# Residue replacements in an antibody Fv against a DUF1876 domain-containing protein

The binder, an antibody Fv, covered a surface of a DUF1876 domain-containing protein formed by a loop, the neighbouring strands and one side of a helix. This surface offered exposed backbone, hydrophobic patches and charges of both signs.

Target sequence: MREWTVRVSIYESGDDTHAQAVLLGDSPQHLKAEGDSHRAPDDPVVPEIGDEVAAGRALRHLAERLLVTADDDIAAVTGEDAHVRRS

Starting Fv: VH: QVQLVQSGAEVKKPGASVKVSCKASGYTFDFNEINWVRQAPGQGLEWMGWIIIGDGETNYAQKVQGRVTMTADTSTSTAYMDLRSLRSDDTAVYYCARESFNDDGVSVNGMAVWGQGTTVTVSS VL: DIVMTQTPLSLSVTPGQPASISCKSSQSLRDEYGITVLYWYLQKPGQPPQLLIYEASNRFSGVPDRFSGSGSGTDFTLKISRVEAEDVGIYYCMQARQYPFTFGQGTKVEIK

In silico complex, binder last:
Amino acid sequence: MREWTVRVSIYESGDDTHAQAVLLGDSPQHLKAEGDSHRAPDDPVVPEIGDEVAAGRALRHLAERLLVTADDDIAAVTGEDAHVRRS
Amino acid sequence: QVQLVQSGAEVKKPGASVKVSCKASGYTFDFNEINWVRQAPGQGLEWMGWIIIGDGETNYAQKVQGRVTMTADTSTSTAYMDLRSLRSDDTAVYYCARESFNDDGVSVNGMAVWGQGTTVTVSS
Amino acid sequence: DIVMTQTPLSLSVTPGQPASISCKSSQSLRDEYGITVLYWYLQKPGQPPQLLIYEASNRFSGVPDRFSGSGSGTDFTLKISRVEAEDVGIYYCMQARQYPFTFGQGTKVEIK
């Protein structure tokens, strides 16, 4: 079994919420993604909605980055010769 | 827009200490890493270490291990590099630098944003 | 420490002609996520370094498309398809695969 940990941090400032999702690991540099939300003028002030939107966006961007990484890994495992000839 | 503004030039004698500040403006003084990189006159770039702002963890290059302390003050969005027991070969321009994010919201982990540099001269 | 070796150390280019810079690492720069942790920086005269290429092949925002990075494992190349006067400076490759992060020696690019 392998376990991955993602840390999501949320910052609120005025009508804006910023979130950062970090995939924790052993290498010095981590995969990171961010998401933002802005409260609409007519919306009530409910901080949890901004938090959910910003965090959800950050996590979605991180998930998309992992899928790109998996595509790159598949290309590397099939070898340059096999991958180049796939057409 | 994220900017890094560093403190002014310093002239020091051997054995003294120097503390360089790096003030971040703009959005994201959060889980970013602040790198410190120096460049001796006419020489290449040398990574000194970094601090991870969110948890305060540091990693220092072995060459400066034991003489350097990197800190951050989140209330002022300022990182600091304190180099002690200065020697003449510490004469260099000192840069702070951090990552950025691309349009897709994914981190560019390279040093995308650089301070203007702080010249530290160590001479008797 | 991972040693980063750049060649050539100096390059004089006729405007409009291509340039190519090699960077070799002493160990693979591929991490546990399959990312190649290799970066290219340009330091123009009198300026701080600026990021050109991240993760071996990705252009940073605002970098002209005449710049391209390629390579894998231990062998990397930065190419400039048509050198312009504003491209003058010193180019550095850097690895962040393991501590300490290390740069190549730099390649000075000049216009002749």

All structures and binding outcomes were predicted by computer, and none was measured. Binder residues carry the prefix H: (heavy chain) or L: (light chain), and target residues carry none. Numbering is sequential along each chain and follows no antibody scheme. Each round modified the best design so far, called the parent.

## Round 1

Following the replacements H:Phe31 to Pro, H:Gly105 to Ser and L:Tyr99 to Asn, the Fv was predicted to bind about as strongly as before, and the parent was kept. In CDR-H1, proline lay against Tyr11, whereas phenylalanine had covered Arg7 and Ser9. In CDR-H3, serine preserved the backbone hydrogen bond with Glu34 and added packing against Glu34 and His61. L:Asn99 still met Pro28, but the salt bridge from H:Glu33 to Lys32 disappeared. Gains and losses may have cancelled.

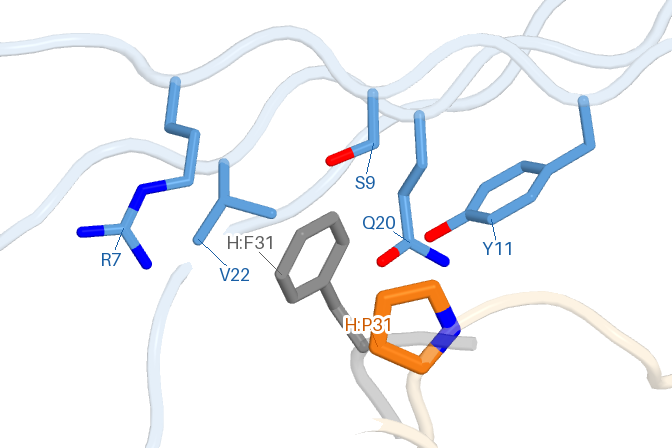
H:Phe31 to Pro, with the old side chain in gray, the new one in orange and target residues including Arg7, Ser9 and Tyr11 in blue. Each close-up shows one of several predicted models, with close polar atoms joined by dashes; only those that persist from model to model count as bonds in the text.

## Round 2

The binder with H:Asn109 to Asp was expected to bind less avidly than the parent and was dropped. This CDR-H3 asparagine had hydrogen-bonded to Gln29 and the His30 backbone. Aspartate only grazed Gln29 and Arg65, and L:Tyr39 also lost its hold on Gln29. A carboxylate is costly to remove from water, which may have made it a poor fit against this loop.

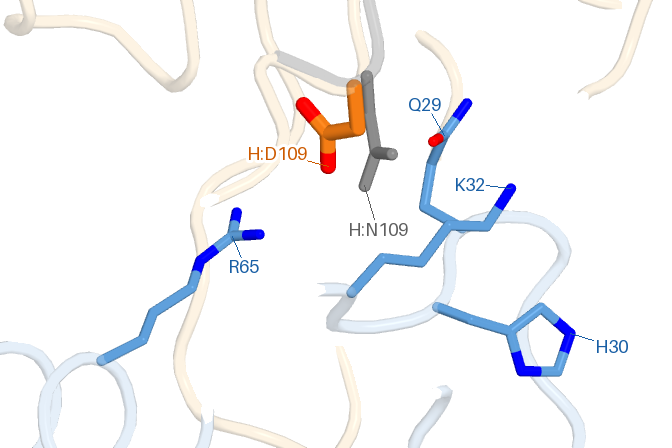
H:Asn109 to Asp, with Gln29, His30, Lys32 and Arg65.

## Round 3

The L:Tyr33 to Phe variant was judged better in predicted binding and became the parent. The CDR-L1 tyrosine had rested on Trp4, Leu23 and Leu31 and hydrogen-bonded to the Leu24 backbone. Phenylalanine gave up that bond and lay against Trp4, Leu23, Leu24 and Gly25, suggesting that this largely nonpolar patch suited a ring without a hydroxyl. Elsewhere, H:Thr28 reached Tyr11 and H:Asp30 reached His18.

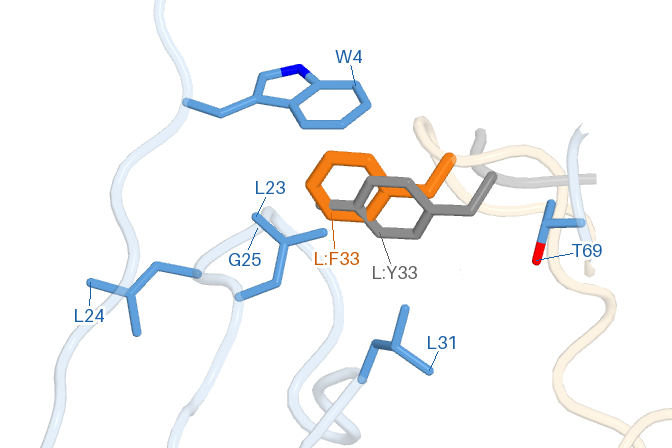
L:Tyr33 to Phe, with Trp4, Leu23, Leu24, Gly25 and Leu31.

## Round 4

For H:Asn32 to Phe, H:Glu33 to Asp and L:Phe33 to Tyr, the model indicated impaired binding, so the parent stood. H:Phe32 merely brushed Lys32, from a position that had lacked any steady contact, and the shorter H:Asp33 kept the Lys32 salt bridge. L:Tyr33 regained its bond to Leu24. Undoing the previous replacement probably contributed, although its effect was not separated from the other two.

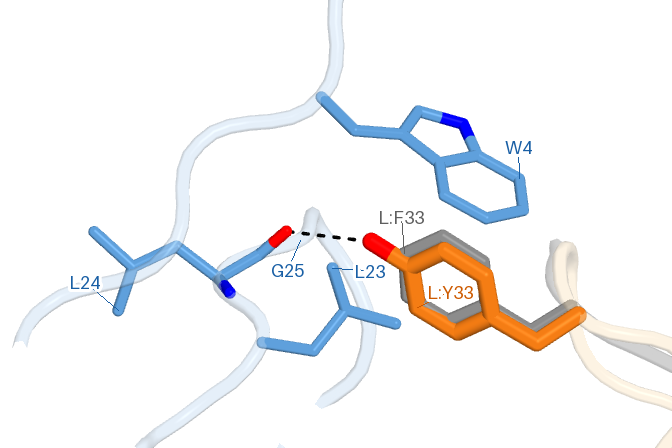
L:Phe33 to Tyr, with Trp4, Leu23, Leu24 and Gly25.

## Round 5

After H:Phe31 to Glu, L:Arg30 to Lys and L:Tyr99 to Phe, predicted binding was about as strong as before, and none was adopted. H:Phe31 had spread across the strands at Ser9 to Tyr11 and His18 to Gln20. Glutamate exchanged this packing for a salt bridge with Arg7 and a backbone hydrogen bond to Lys32, perhaps an even trade. L:Lys30 lost a marginal contact with Asp73, while L:Phe99 stayed on Pro28.

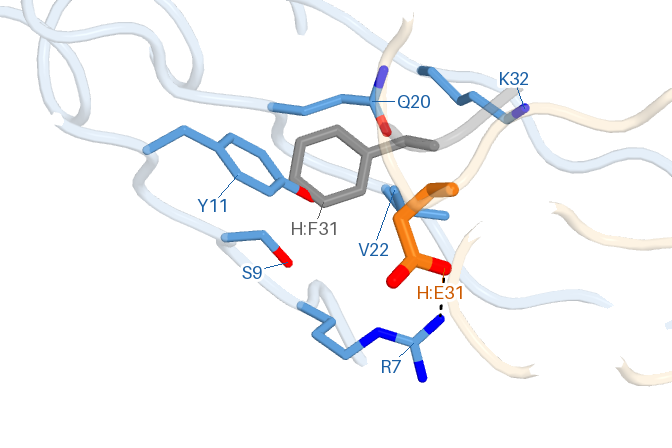
H:Phe31 to Glu, with the old binder laid onto the new pose beside Arg7, Ser9, Tyr11, Gln20 and Lys32.

## Round 6

The binder with H:Phe31 to Leu, H:Phe101 to Arg and H:Asp104 to Leu was expected to bind far less avidly than the parent and was discarded. H:Leu31 covered only Ser9 and Gln20. In CDR-H3, H:Phe101 had lain across Lys32, Ala33 and Glu34, whereas arginine kept only Glu34 and formed a salt bridge with Asp36. H:Leu104 lost the backbone hydrogen bond to His61. The new ion pair apparently could not offset these combined losses.

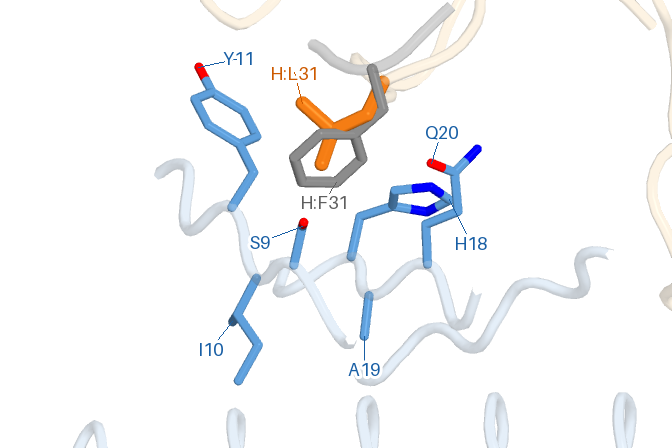
H:Phe31 to Leu, with Ser9, Tyr11, His18 and Gln20.

## Round 7

The H:Phe31 to Met variant was judged about equivalent to the parent in computed binding and was not retained. Methionine touched Ser9, His18 and Gln20, a smaller area than the ring had covered, and its backbone hydrogen-bonded to Gln20. An aromatic ring therefore seemed dispensable on this strand surface.

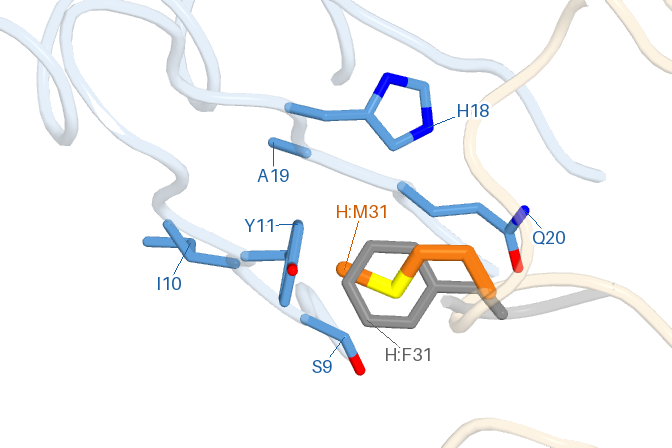
H:Phe31 to Met, with Ser9, Tyr11, His18 and Gln20.

## Round 8

For L:Tyr99 to Lys, the model indicated essentially unaltered binding, and the parent remained. At this CDR-L3 position, lysine leaned on Pro28, as tyrosine, asparagine and phenylalanine had done. Its methylene groups probably supplied the modest packing that the proline required.

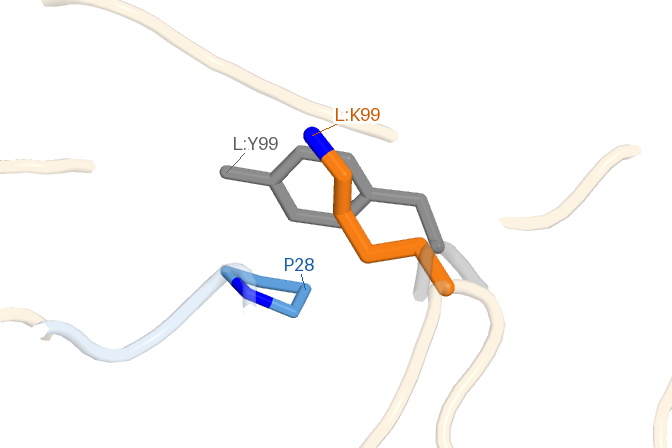
L:Tyr99 to Lys, with Pro28.

## Round 9

Following H:Asp55 to Leu, the Fv was predicted to bind more weakly, and the replacement was rejected. The CDR-H2 aspartate had formed a salt bridge with Arg7, which leucine scarcely reached. Loss of that charge pairing was a plausible cause, although CDR-H1 contacts with Tyr11 and His18 also disappeared.

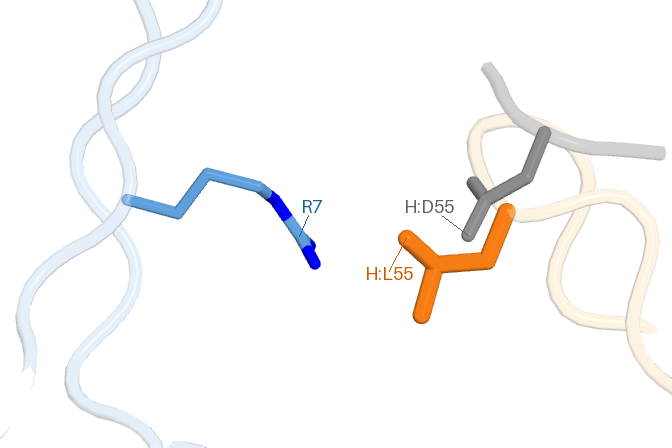
H:Asp55 to Leu, with Arg7.

## Round 10

The binder with L:Gln98 to Tyr was expected to bind less avidly than the parent and was set aside. Both residues only skimmed Pro28 from CDR-L3, so the local contacts did not explain the result. Some CDR-H1 contacts were lost, but similar losses had accompanied neutral outcomes.

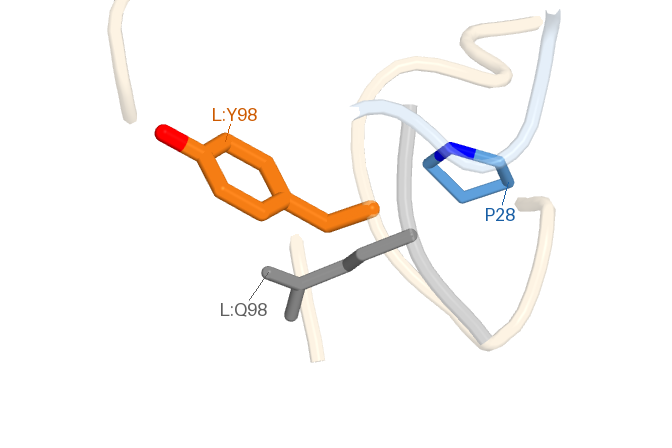
L:Gln98 to Tyr, with Pro28.

## Round 11

The variant combining H:Gly105 to Arg, L:Asp31 to Thr and L:Phe101 to Leu was judged about equivalent in predicted binding, leaving the parent in place. Arginine kept the backbone bond with Glu34, packed against Glu34 and His61, and formed salt bridges with Glu34 and Asp36. L:Thr31 remained peripheral, and L:Leu101 held Pro28 but released Gln29. The added ion pairs may have been worth little in competition with water, or the other replacements may have offset them.

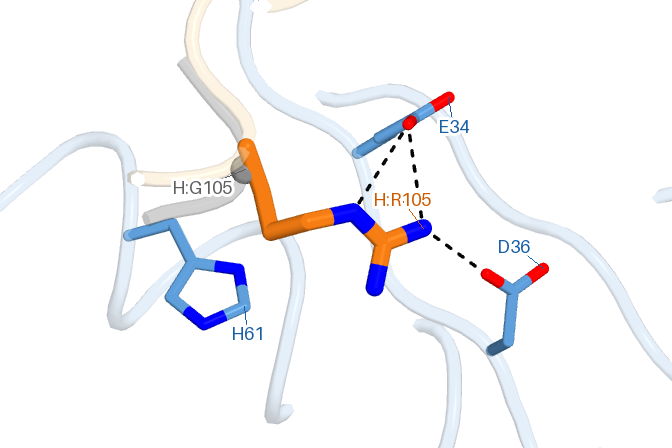
H:Gly105 to Arg, with Glu34, Asp36 and His61.

## Round 12

For H:Thr28 to Ile, H:Phe31 to Met and H:Asn109 to Gly, the model indicated improved binding, and all three were carried forward. Isoleucine extended the threonine's contact with Tyr11 to His18, while methionine preserved most of the strand packing. Glycine gave up the bond to His30 and hardly touched Gln29, but H:Glu99 and the H:Gly110 backbone now hydrogen-bonded to Gln29.

Methionine alone had been neutral, so the gain may have come from the larger nonpolar surface of H:Ile28, from extra freedom in CDR-H3, or from the combination.

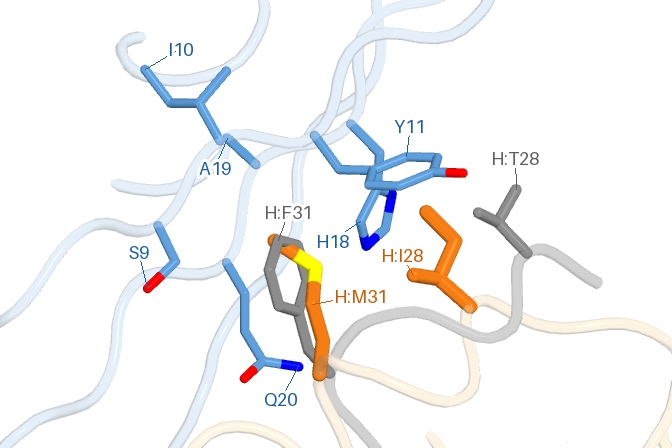
H:Phe31 to Met and H:Thr28 to Ile, with Ser9, Ile10, Tyr11, His18 and Gln20.

## Round 13

Following H:Asn32 to Asp, H:Phe101 to Ser and H:Val106 to Ile, predicted binding was weaker, and the parent was kept. H:Asp32 gained a hydrogen bond to Gln20 and a salt bridge with Lys32. Serine, however, offered only a hydrogen bond to Glu34 where the ring had covered Lys32 through Glu34, and H:Ile106 kept Arg65 but lost His61. As in round 6, new polar contacts seemed a poor substitute for the H:Phe101 ring, though neither round isolated it.

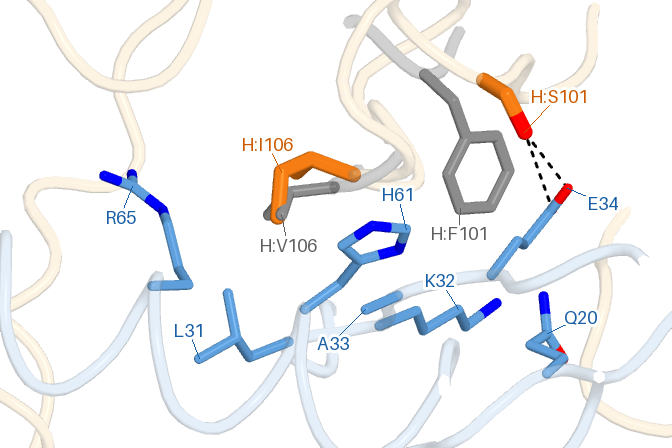
H:Val106 to Ile and H:Phe101 to Ser, with Lys32, Ala33, Glu34, His61 and Arg65.

## Round 14

The binder with H:Ser107 to Asn, L:Asp31 to Asn and L:Gly34 to Thr was expected to bind more avidly and became the parent. H:Asn107 retained the serine's bonds to the Lys32 backbone, added one to the His30 backbone and packed against Leu31. Its longer amide side chain plausibly suited this stretch of exposed main chain.

In CDR-L1, threonine packed against and hydrogen-bonded to Asp73 on the helix, which glycine had hardly reached. L:Asn31 stayed marginal beside Ser27. The individual contributions were not resolved.

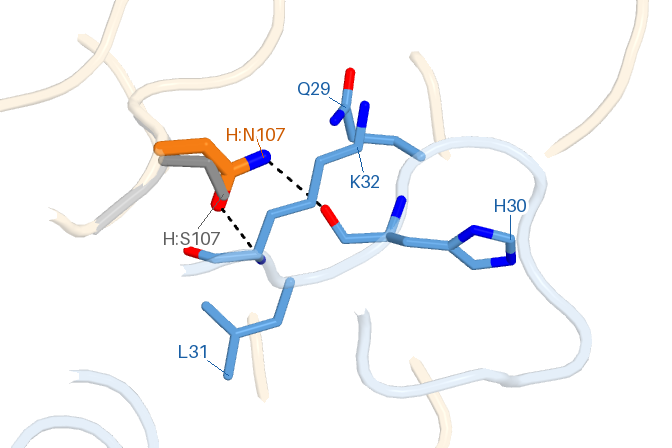
H:Ser107 to Asn, with Gln29, His30, Leu31 and Lys32.

## Round 15

The H:Gly110 to Val variant was judged about equivalent in modelled binding and was not adopted. Valine packed against Gln29 in place of the glycine's backbone hydrogen bond, and H:Glu99 also lost its bond to Gln29. Added packing appeared to balance the lost polar contacts.

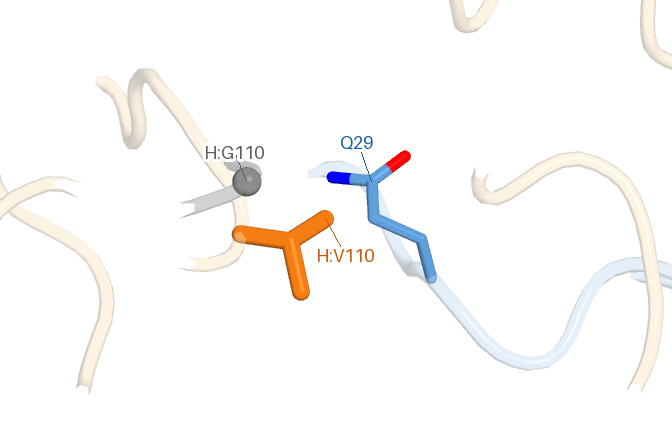
H:Gly110 to Val, with Gln29.

## Round 16

For H:Val106 to Thr, L:Glu32 to Met and L:Ile35 to Val, the model indicated essentially unaltered binding, and the parent stood. H:Thr106 still met Arg65, and L:Val35 still met Leu31. Methionine kept the packing against Gly25 and Asp26 while removing a negative charge close to Asp26. Any relief of repulsion may have been cancelled elsewhere, since L:Arg97 lost its hydrogen bonds to Ser27.

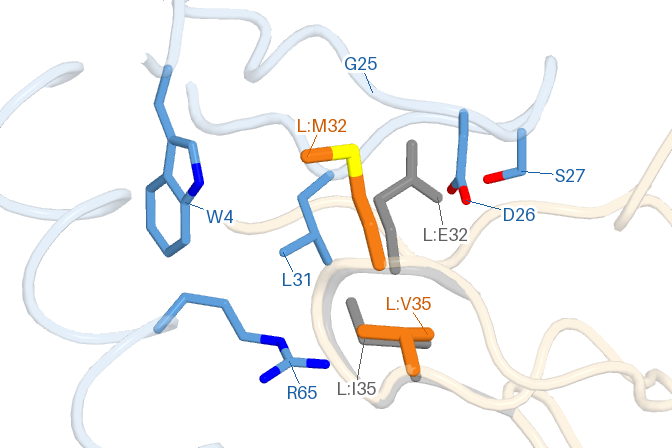
L:Glu32 to Met and L:Ile35 to Val, with Gly25, Asp26, Ser27 and Leu31.

## Round 17

Following H:Met31 to Phe, H:Asn32 to Phe and H:Glu33 to Asp, the Fv was predicted to bind far more weakly, and the variant was discarded. H:Phe31 left Ser9 and reached Ala19 and Glu34, H:Phe32 also met Glu34, and H:Asp33 kept the Lys32 salt bridge. Meanwhile, H:Glu99 and H:Phe101 both stopped packing against Lys32. Adjacent bulky rings and a shortened acid may have disturbed the fit of CDR-H3 around that lysine.

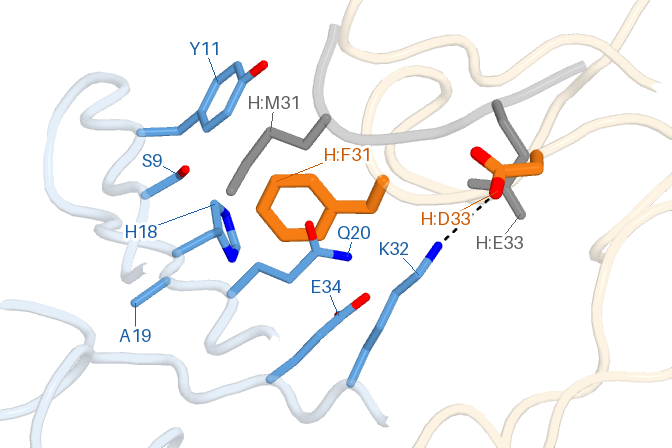
H:Met31 to Phe and H:Glu33 to Asp, with Tyr11, His18, Gln20, Lys32 and Glu34.

## The resulting design

The best design was that of round 14, whose predicted binding was far better than that of the starting Fv and whose interface was modelled with confidence. It carried H:Thr28 to Ile, H:Phe31 to Met, H:Ser107 to Asn, H:Asn109 to Gly, L:Asp31 to Asn, L:Tyr33 to Phe and L:Gly34 to Thr.

Final Fv: VH: QVQLVQSGAEVKKPGASVKVSCKASGYIFDMNEINWVRQAPGQGLEWMGWIIIGDGETNYAQKVQGRVTMTADTSTSTAYMDLRSLRSDDTAVYYCARESFNDDGVNVGGMAVWGQGTTVTVSS VL: DIVMTQTPLSLSVTPGQPASISCKSSQSLRNEFTITVLYWYLQKPGQPPQLLIYEASNRFSGVPDRFSGSGSGTDFTLKISRVEAEDVGIYYCMQARQYPFTFGQGTKVEIK

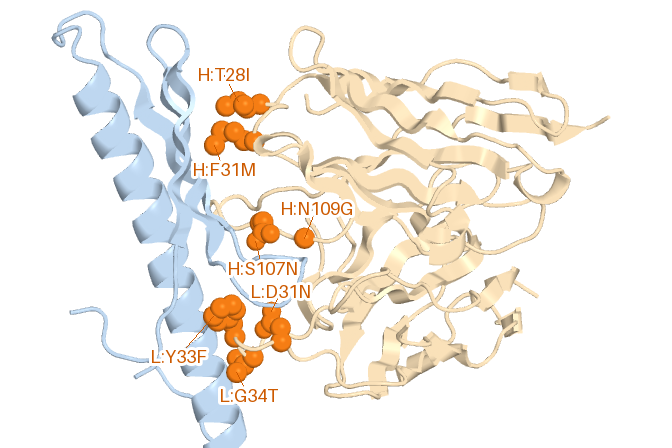
The whole final complex, with the target in pale blue, the binder in pale orange and side chains that differ from the start as orange spheres.

## What the predictions favored

The predictions favored a heavy chain that gripped the target from Gln29 to Glu34. H:Glu33 and H:Glu99 paired with Lys32, the H:Phe101 ring lay across the strand, and H:Gly105 and H:Asn107 bonded to its backbone. On the light chain, they favored phenylalanine over tyrosine at L:33, against Trp4 and Leu23, the only gain traced to a single replacement.

Other preferences emerged only in groups: nonpolar side chains at H:28 and H:31 with glycine at H:109, and amides at H:107 and L:31 with threonine at L:34 facing Asp73. Positions H:31, H:105 and L:99 tolerated varied chemistry.

The predictions argued against aspartate at H:109, tyrosine at L:98 and leucine in place of H:Asp55, although that aspartate's salt bridge was absent from the final model. They also disfavored every combination that removed the H:Phe101 ring or paired H:Phe32 with H:Asp33. No variant with an added salt bridge improved on its parent, so close packing and hydrogen bonds to exposed backbone appeared to be the better route on this surface.